# Mutating a nanobody against a Hericiaceae ubiquitin-like protein

The target was a ubiquitin-like domain-containing protein from Hericiaceae, possibly just one domain of it.

Target sequence: MAKAEPSQSAGSQAEDADVKPGLSEKIQVQVEFEGRSVKFALKRTALVRKVFAAAATAFNMDAASLRFAFRGKRLRPEDDDTPDSLDMDDGDTIDAHVQQVGGFL

Starting nanobody, numbered sequentially along the chain: QVQLQESGGGLVQPGGSLRLSCAASGTIFRLRTMGWYRQAPGKERELVASIDSDDIEFYAESVEGRFTISRDNVKNTLYLQMNSLKPEDTAMYYCRDFDSDSWGQGTQVTVSS

Here is the predicted structure of the unmutated complex.
């Protein structure tokens, strides 16, 4: 097959925050839950929390019943984490787990 | 309210490609989460791919790397580019608007050697 080729725009760019010229417009990120895996493609500036609802739907779960983590860091739906702020790479994995809730009734 | 019409299905050899289209009316297309489902005979309907208002794309594991979802907000059309098709991709494919829970009539994809 054709040779694997890295991005044509190799190298880091320290531009201002309004526009970030990318090496690639989107990266692929997978969410793993109980041995199942689904994939997302998103811009490095997209809010990672937007993935949570879609992942929960894919797993037939309510998003409020799941918690998400990346490299051991809890990702909260109220936070503005992005692939850039988390230093995610193409192909990285977000871990999903059933949220452990104390029973009050 | 939302009307969806799929097209582009057909018979294709393994390894071939097809592009499905879903024309939508009665909605502001770019504000919606839209997706493709498929249903093979005797099986439950399964989500294949979706795209939300921020253009975040989702793909089922079985089609990752082979299928690409996209949309054209000017034409109000959702697309599914299907490459490297396999016999197990044979199914009726449905377009869905998640917000109104509207479905199209479906388009048949048959991958046969």
């Amino acid at each position: 097959m054709a040779k694997a080729e890295p991005s044509q725009s190799a190298g880091s760019q320290a531009e201002d925050a309004d526009v970030k010229p990318g090496l690639s417009e989107k990266i692929q990120v997978q969410v793993e839950f109980e041995g199942r895996s689904v994939k997302f493609a998103l811009k490095r500036t997209a809010l990672v929390r937007k993935v949570f609802a879609a992942a929960a739907t894919a797993f037939n779960m309510d998003a409020a019943s799941l918690r998400f983590a990346f490299r051991g860091k809890r990702l909260r739906p109220e936070d503005d984490d992005t692939p850039d702020s988390l230093d995610m790479d193409d192909g990285d994995t977000i871990d999903a787990h059933v949220q452990q809730v104390g029973g009050f009734l | 309210q939302v009307q969806l019409q799929e097209s582009g299905g057909g018979l294709v050899q393994p390894g071939g490609s097809l592009r499905l289209s879903c024309a939508a009316s009665g909605t502001i297309f770019r504000l919606r989460t839209m997706g493709w489902y498929r249903q093979a005979p005797g099986k439950e309907r399964e989500l294949v791919a979706s795209i939300d208002s921020d253009d975040i794309e989702f793909y089922a594991e079985s089609v990752e790397g082979r299928f690409t979802i996209s949309r054209d907000n000017v034409k109000n059309t959702l697309y599914l580019q299907m490459n490297s098709l396999k016999p197990e991709d044979t199914a009726m494919y449905y377009c869905r608007d998640f917000d109104s829970d509207s479905w199209g009539q479906g388009t048949q994809v048959t991958v046969s050697s």

All structures and changes in binding described here were predicted by a computer model, and none was measured in an experiment.

## Design 1: Ser53Asn and Asp54Trp

Ser53Asn and Asp54Trp, both in the nanobody's CDR2, were predicted to be severely damaging. Ser53 had made no steady contact, whereas Asp54 had rested against target Lys50 and formed a salt bridge with it. The mutant could not be placed on the target with confidence. Trading a negative charge for a bulky ring beside a lysine was a plausible cause, although the two mutations were not tested separately.

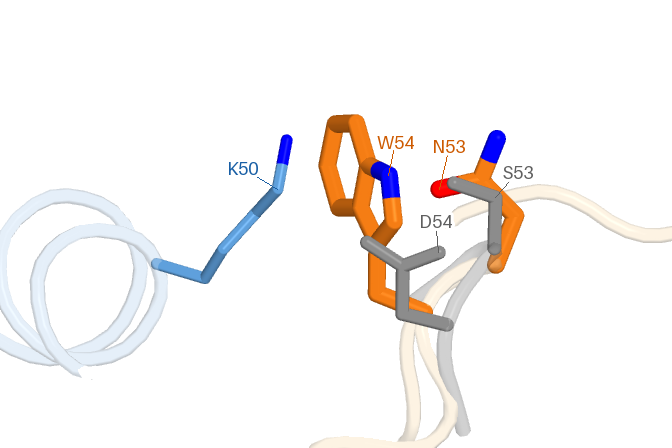
Ser53Asn and Asp54Trp near target Lys50, with old side chains in gray, new ones in orange and target residues in blue. The close-ups each come from a single predicted structure, whose polar contacts are dashed; the description keeps to bonds found in a majority of the models.

## Design 2: Asp54Tyr and Ile56Tyr

With Asp54Tyr and Ile56Tyr, predicted binding fell far below that of the starting nanobody, which remained the current lead. Ile56, also in CDR2, had nestled against target Leu42 and Lys50, and no reliable complex emerged after the change. Two tyrosines may have crowded this patch, and neither could replace the charge of Asp54.

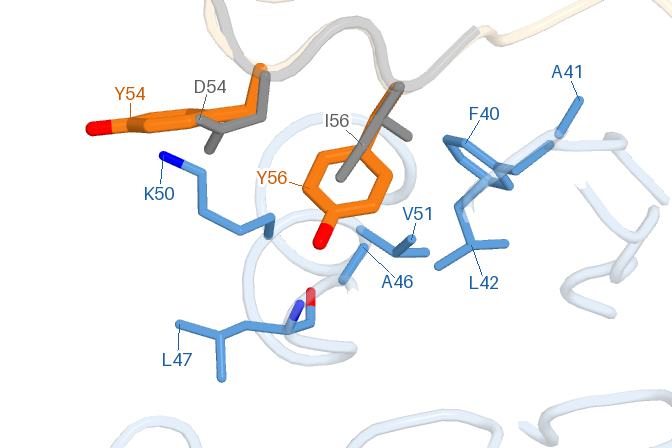
Asp54Tyr and Ile56Tyr laid onto the earlier pose, with target residues including Leu42, Ala46 and Lys50.

## Design 3: Glu57Ile and Phe58Ala

The CDR2 pair Glu57Ile and Phe58Ala made the nanobody less likely to bind, by the model. Ile57 kept the backbone hydrogen bond to target Ala41, but lost the glutamate's packing against that residue and its salt bridge to target Lys26. Phe58 had covered a hydrophobic patch formed by target Val38 and Phe40 on a strand and target Ala58 on a helix. The alanine replacing it reached only Phe40. New contacts, from binder Leu47 to target Ala58 and from binder Phe98 to target Thr57, apparently did not make up for these losses.

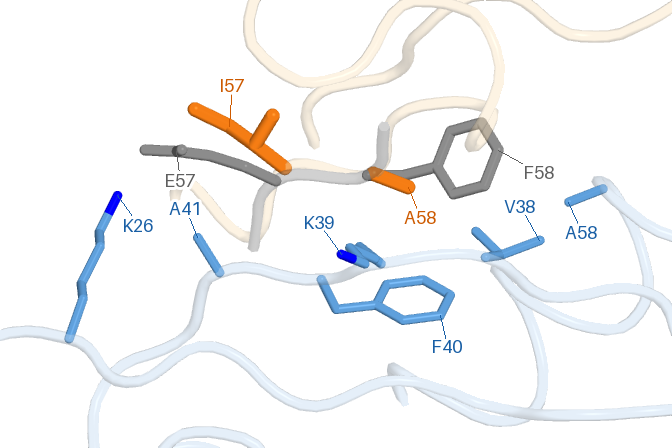
Glu57Ile and Phe58Ala with target Lys26, Val38, Phe40, Ala41 and Ala58.

## Design 4: Phe58Asn

Phe58Asn alone sharply reduced predicted binding. The model no longer settled on a bound arrangement. Asparagine has a polar amide that is costly to bury without hydrogen-bond partners, so it probably suited the nonpolar surface of target Val38, Phe40 and Ala58 poorly.

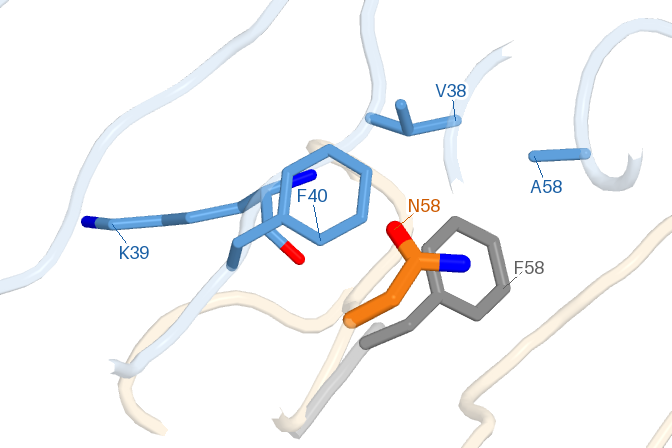
Phe58Asn beside target Val38, Lys39, Phe40 and Ala58.

## Design 5: Phe58Tyr and Tyr59Phe

Swapping neighboring aromatics through Phe58Tyr and Tyr59Phe was predicted to be highly damaging, and left the nanobody's placement uncertain. Tyr59 in CDR2 had formed a backbone-to-backbone hydrogen bond with target Lys39, which phenylalanine could in principle also make. The hydroxyl added at position 58 may have been unwelcome in the hydrophobic patch, but its removal from position 59 could have mattered too.

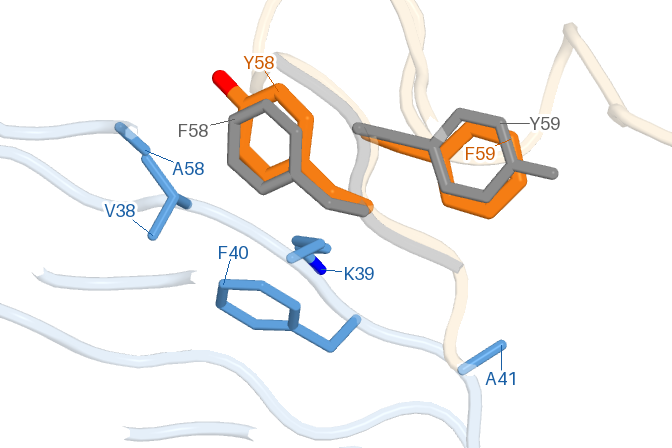
Phe58Tyr and Tyr59Phe with target Val38 through Ala41 and Ala58.

## Design 6: Ser53Gln and Tyr59Asn

A nanobody carrying Ser53Gln and Tyr59Asn was far less likely to bind, according to the model. No trustworthy complex was obtained. Ser53 had lacked a steady partner and Tyr59 had bonded to target Lys39 through its backbone, so the earlier contacts did not explain the size of the loss.

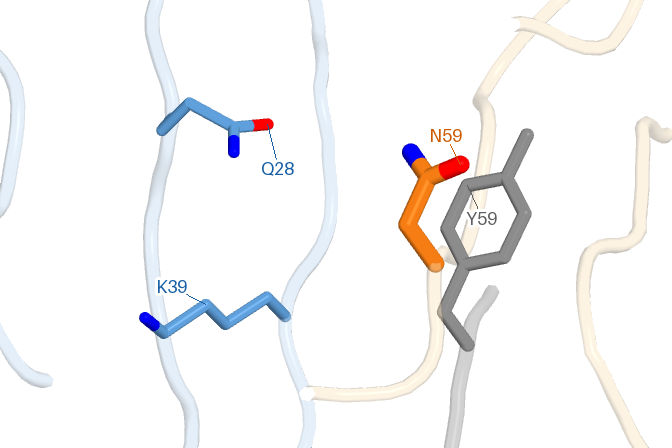
Tyr59Asn near target Gln28 and Lys39.

## Design 7: Asp54Ser and Ile56Val

Asp54Ser with Ile56Val left predicted binding essentially unchanged, and the pair was not carried forward. Ser54 still lay against target Lys50, though without a salt bridge, and Val56 preserved the contacts with target Leu42 and Lys50. The charge at position 54 thus seemed dispensable in this setting, which suggested that bulk, or the accompanying mutations, had contributed to the losses in designs 1 and 2.

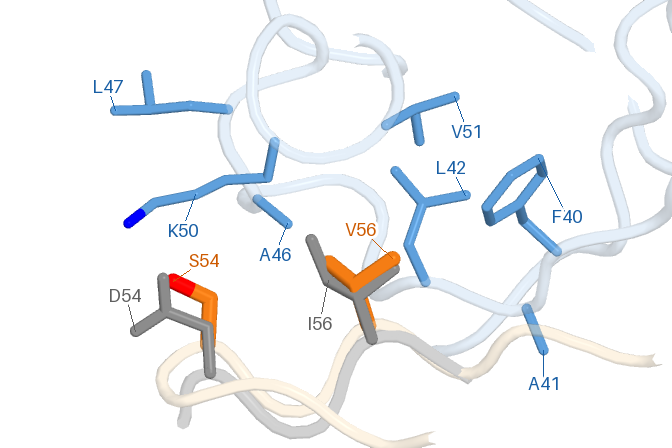
Asp54Ser and Ile56Val among target residues including Leu42, Ala46 and Lys50.

## Design 8: Asp55Met

Predicted binding was reduced by the single CDR2 mutation Asp55Met. Asp55 had made a backbone hydrogen bond to target Lys26, while the methionine variant gave no dependable pose. A backbone bond need not depend on the side chain, so the cause was unclear. Aspartate may have supported the turn of the loop or complemented the nearby positive charge.

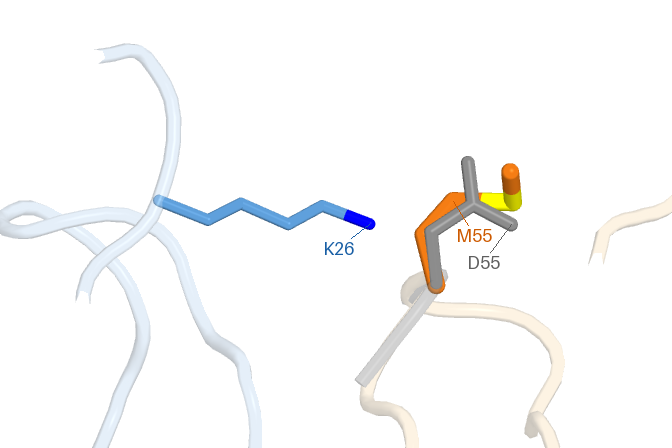
Asp55Met laid onto the earlier pose beside target Lys26.

## Design 9: Arg32Asn and Met34Ile

In CDR1, Arg32Asn and Met34Ile were together predicted to be advantageous, and this design became the current lead. Neither position touched the target steadily before or after, so direct contacts offered no explanation. An indirect effect on loop shape or overall charge was possible, and neither mutation could be credited alone.

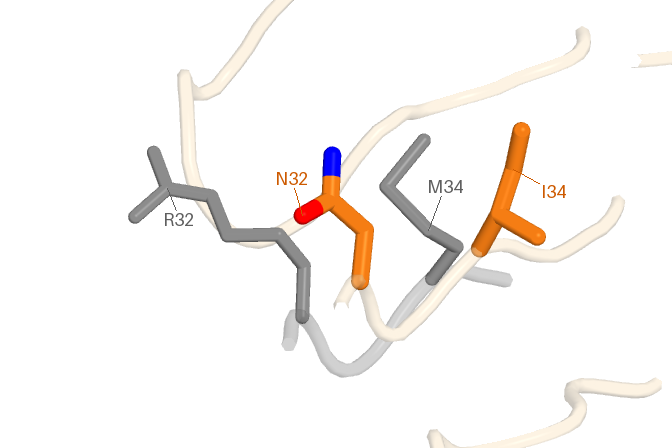
Arg32Asn and Met34Ile, with no target residue close enough to be drawn.

## Design 10: Ile56Gly and Phe58Val

Adding Ile56Gly and Phe58Val to the current lead greatly reduced predicted binding. In that lead, Ile56 had touched target Leu42, Ala46 and Lys50, and Phe58 had met target Val38, Phe40 and Ala58. With both side chains cut back, the model found no convincing way to dock the nanobody. Glycine removes a side chain altogether and loosens the backbone, but this design alone could not show which mutation was responsible.

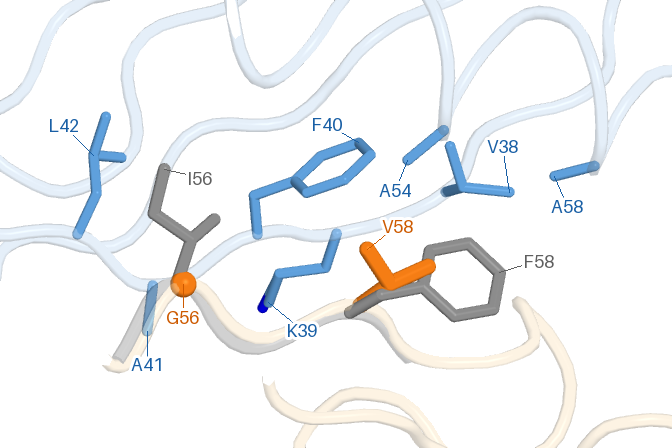
Ile56Gly and Phe58Val laid onto the earlier pose, with target residues including Phe40, Leu42 and Ala58.

## Design 11: Phe58Val

On its own, Phe58Val was predicted to be strongly advantageous, and it joined the CDR1 mutations in the current lead. Val58 contacted only target Phe40, giving up target Val38 and Ala58, while the binder's framework residue Leu47 came to rest against target Ala58. A compact hydrophobic side chain may have let the two surfaces fit together better than the ring had.

This design differed from the previous one only at position 56, which tied that earlier loss to Ile56Gly. A favorable mutation had been hidden by its partner.

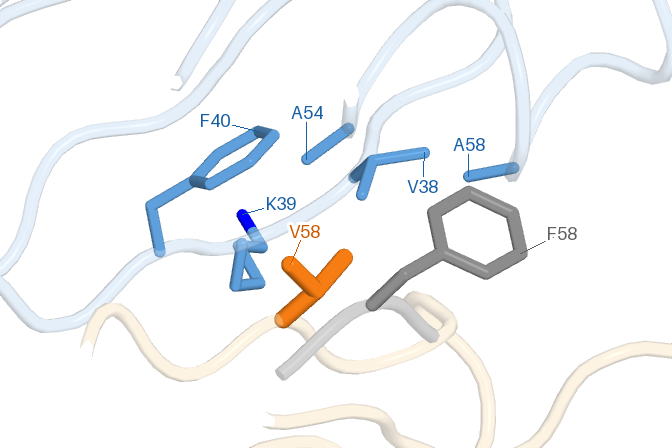
Phe58Val with target Val38, Lys39, Phe40, Ala54 and Ala58.

## Design 12: Asp54Ser and Tyr59Gln

The model judged the nanobody with Asp54Ser and Tyr59Gln much less likely to bind than the current lead. At position 54, a hydrogen bond to target Lys50 replaced the packing and salt bridge, and Gln59 retained the backbone bond to target Lys39. Since Asp54Ser had been tolerated in design 7, suspicion fell on the loss of the tyrosine side chain. That remained an inference, because both the background and the partner mutation differed.

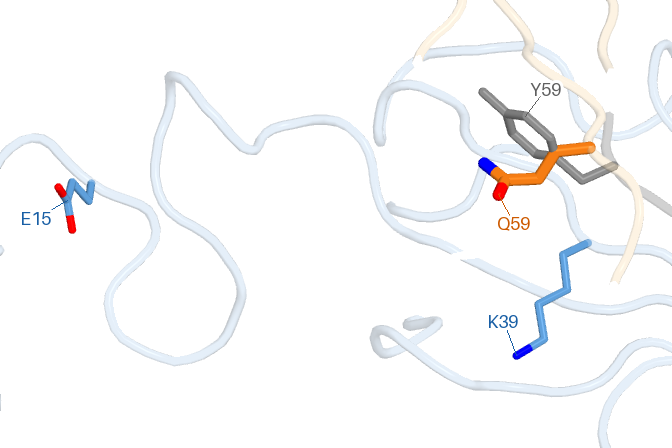
Tyr59Gln near target Glu15 and Lys39.

## Design 13: Ser53Asp and Val58Leu

Ser53Asp and Val58Leu improved predicted binding, and both were carried into the current lead. Ser53 had only grazed target Lys50, whereas Asp53 formed a salt bridge with it. Leu58 kept the contact with target Phe40 and also reached Ala54 and Ala58 on the target helix. The added charge pair and the longer aliphatic side chain were both plausible contributors, but their shares could not be separated.

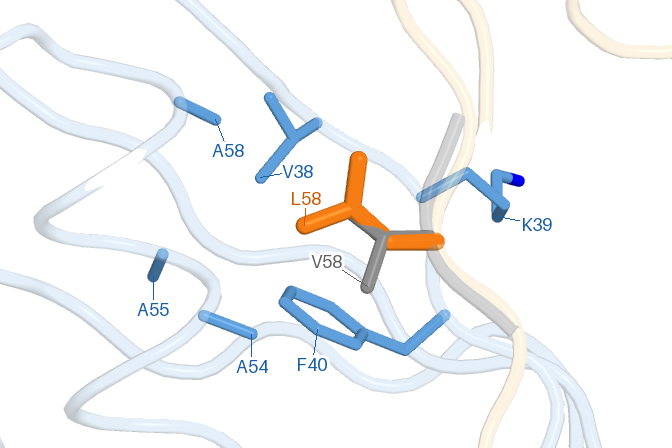
Val58Leu among target residues including Phe40, Ala54 and Ala58.

## Design 14: Asp54Asn and Tyr59Gly

The combination of Asp54Asn and Tyr59Gly was predicted to be very damaging, with no well-defined complex. Asparagine lacked the charge that had paired Asp54 with target Lys50. Glycine at position 59 may also have loosened the stretch of backbone that had bonded to target Lys39. Either change, or both, could have caused the loss.

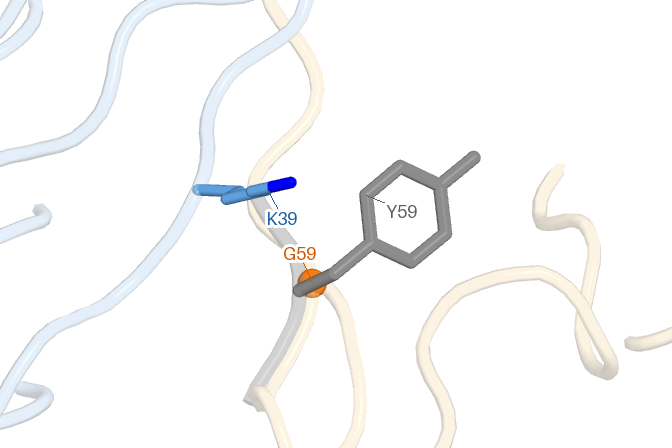
Tyr59Gly beside target Lys39.

## Design 15: Leu58Phe

Restoring the original residue through Leu58Phe reduced predicted binding by a wide margin. Like leucine, phenylalanine touched target Phe40 and Ala58, but it contacted target Val38 in place of target Ala54. This single change agreed with design 11: the site between strand and helix appeared to suit a branched aliphatic side chain better than a large, flat ring.

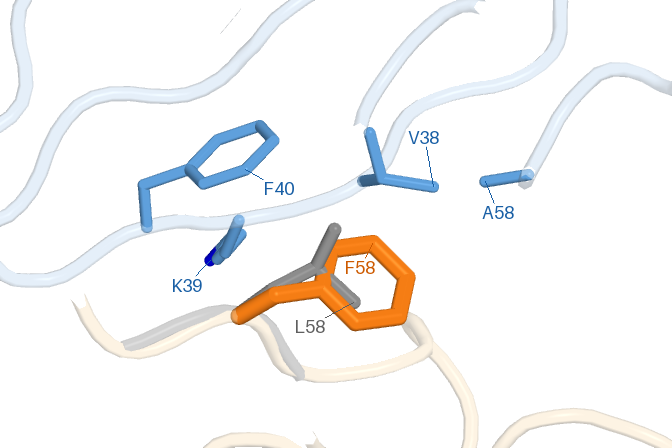
Leu58Phe, with the old binder laid onto the new pose, beside target Val38, Lys39, Phe40 and Ala58.

## Design 16: Ile56Gln and Glu57Asp

Ile56Gln together with Glu57Asp made binding far less likely in the model, which could not position the mutant reliably. Glutamine put a polar group where Ile56 had fitted against target Leu42, Ala46 and Lys50. Aspartate kept the charge of Glu57 but, being one carbon shorter, may have struggled to reach target Lys26 or lie against target Ala41. Neither effect was isolated.

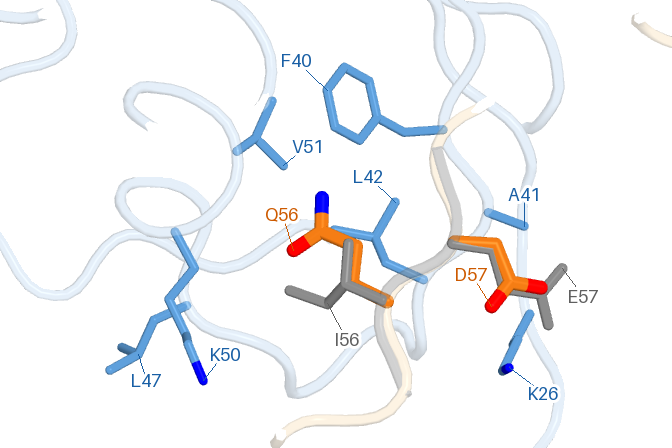
Ile56Gln and Glu57Asp laid onto the earlier pose, with target residues including Lys26, Ala41, Leu42 and Lys50.

## The final design: Arg32Asn, Met34Ile, Ser53Asp and Phe58Leu

Design 13 was the best overall. Its predicted binding was greatly improved over the start, and its interface was modelled with confidence.

Final sequence: QVQLQESGGGLVQPGGSLRLSCAASGTIFRLNTIGWYRQAPGKERELVASIDDDDIELYAESVEGRFTISRDNVKNTLYLQMNSLKPEDTAMYYCRDFDSDSWGQGTQVTVSS

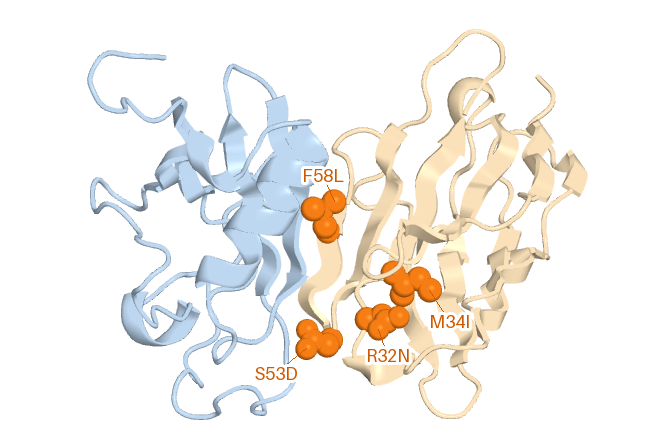
The whole final complex, with the target in pale blue, the binder in pale orange and the side chains that differ from the start as orange spheres.

## What this target wanted from a binder

The predictions favored an interface carried by CDR2, with the backbones of binder Glu57 and Tyr59 bonded to Ala41 and Lys39 on a target strand. Acidic side chains met the target's lysines: binder Asp52, Asp53 and Asp54 paired with Lys50, Glu57 with Lys26, and framework Glu64 with Lys39. The framework added packing from Leu47 to target Ala58 and from Glu61 to target Ser37.

At binder positions 56 and 58, the model preferred medium-sized, branched hydrophobic residues. Isoleucine served at 56, with valine tolerated alongside Asp54Ser, and leucine or valine clearly outperformed phenylalanine at 58. The CDR1 pair Asn32 and Ile34 was also favored, without any steady contact to explain it.

The clearest choices to avoid were methionine at 55, glycine at 56, and asparagine or phenylalanine at 58. Paired mutations gave less certain warnings against aromatics at 54, tyrosine or glutamine at 56, and replacing Glu57. Every design that altered Tyr59 also lost much of its predicted binding, so although each carried a second mutation, the predictions favored keeping that tyrosine.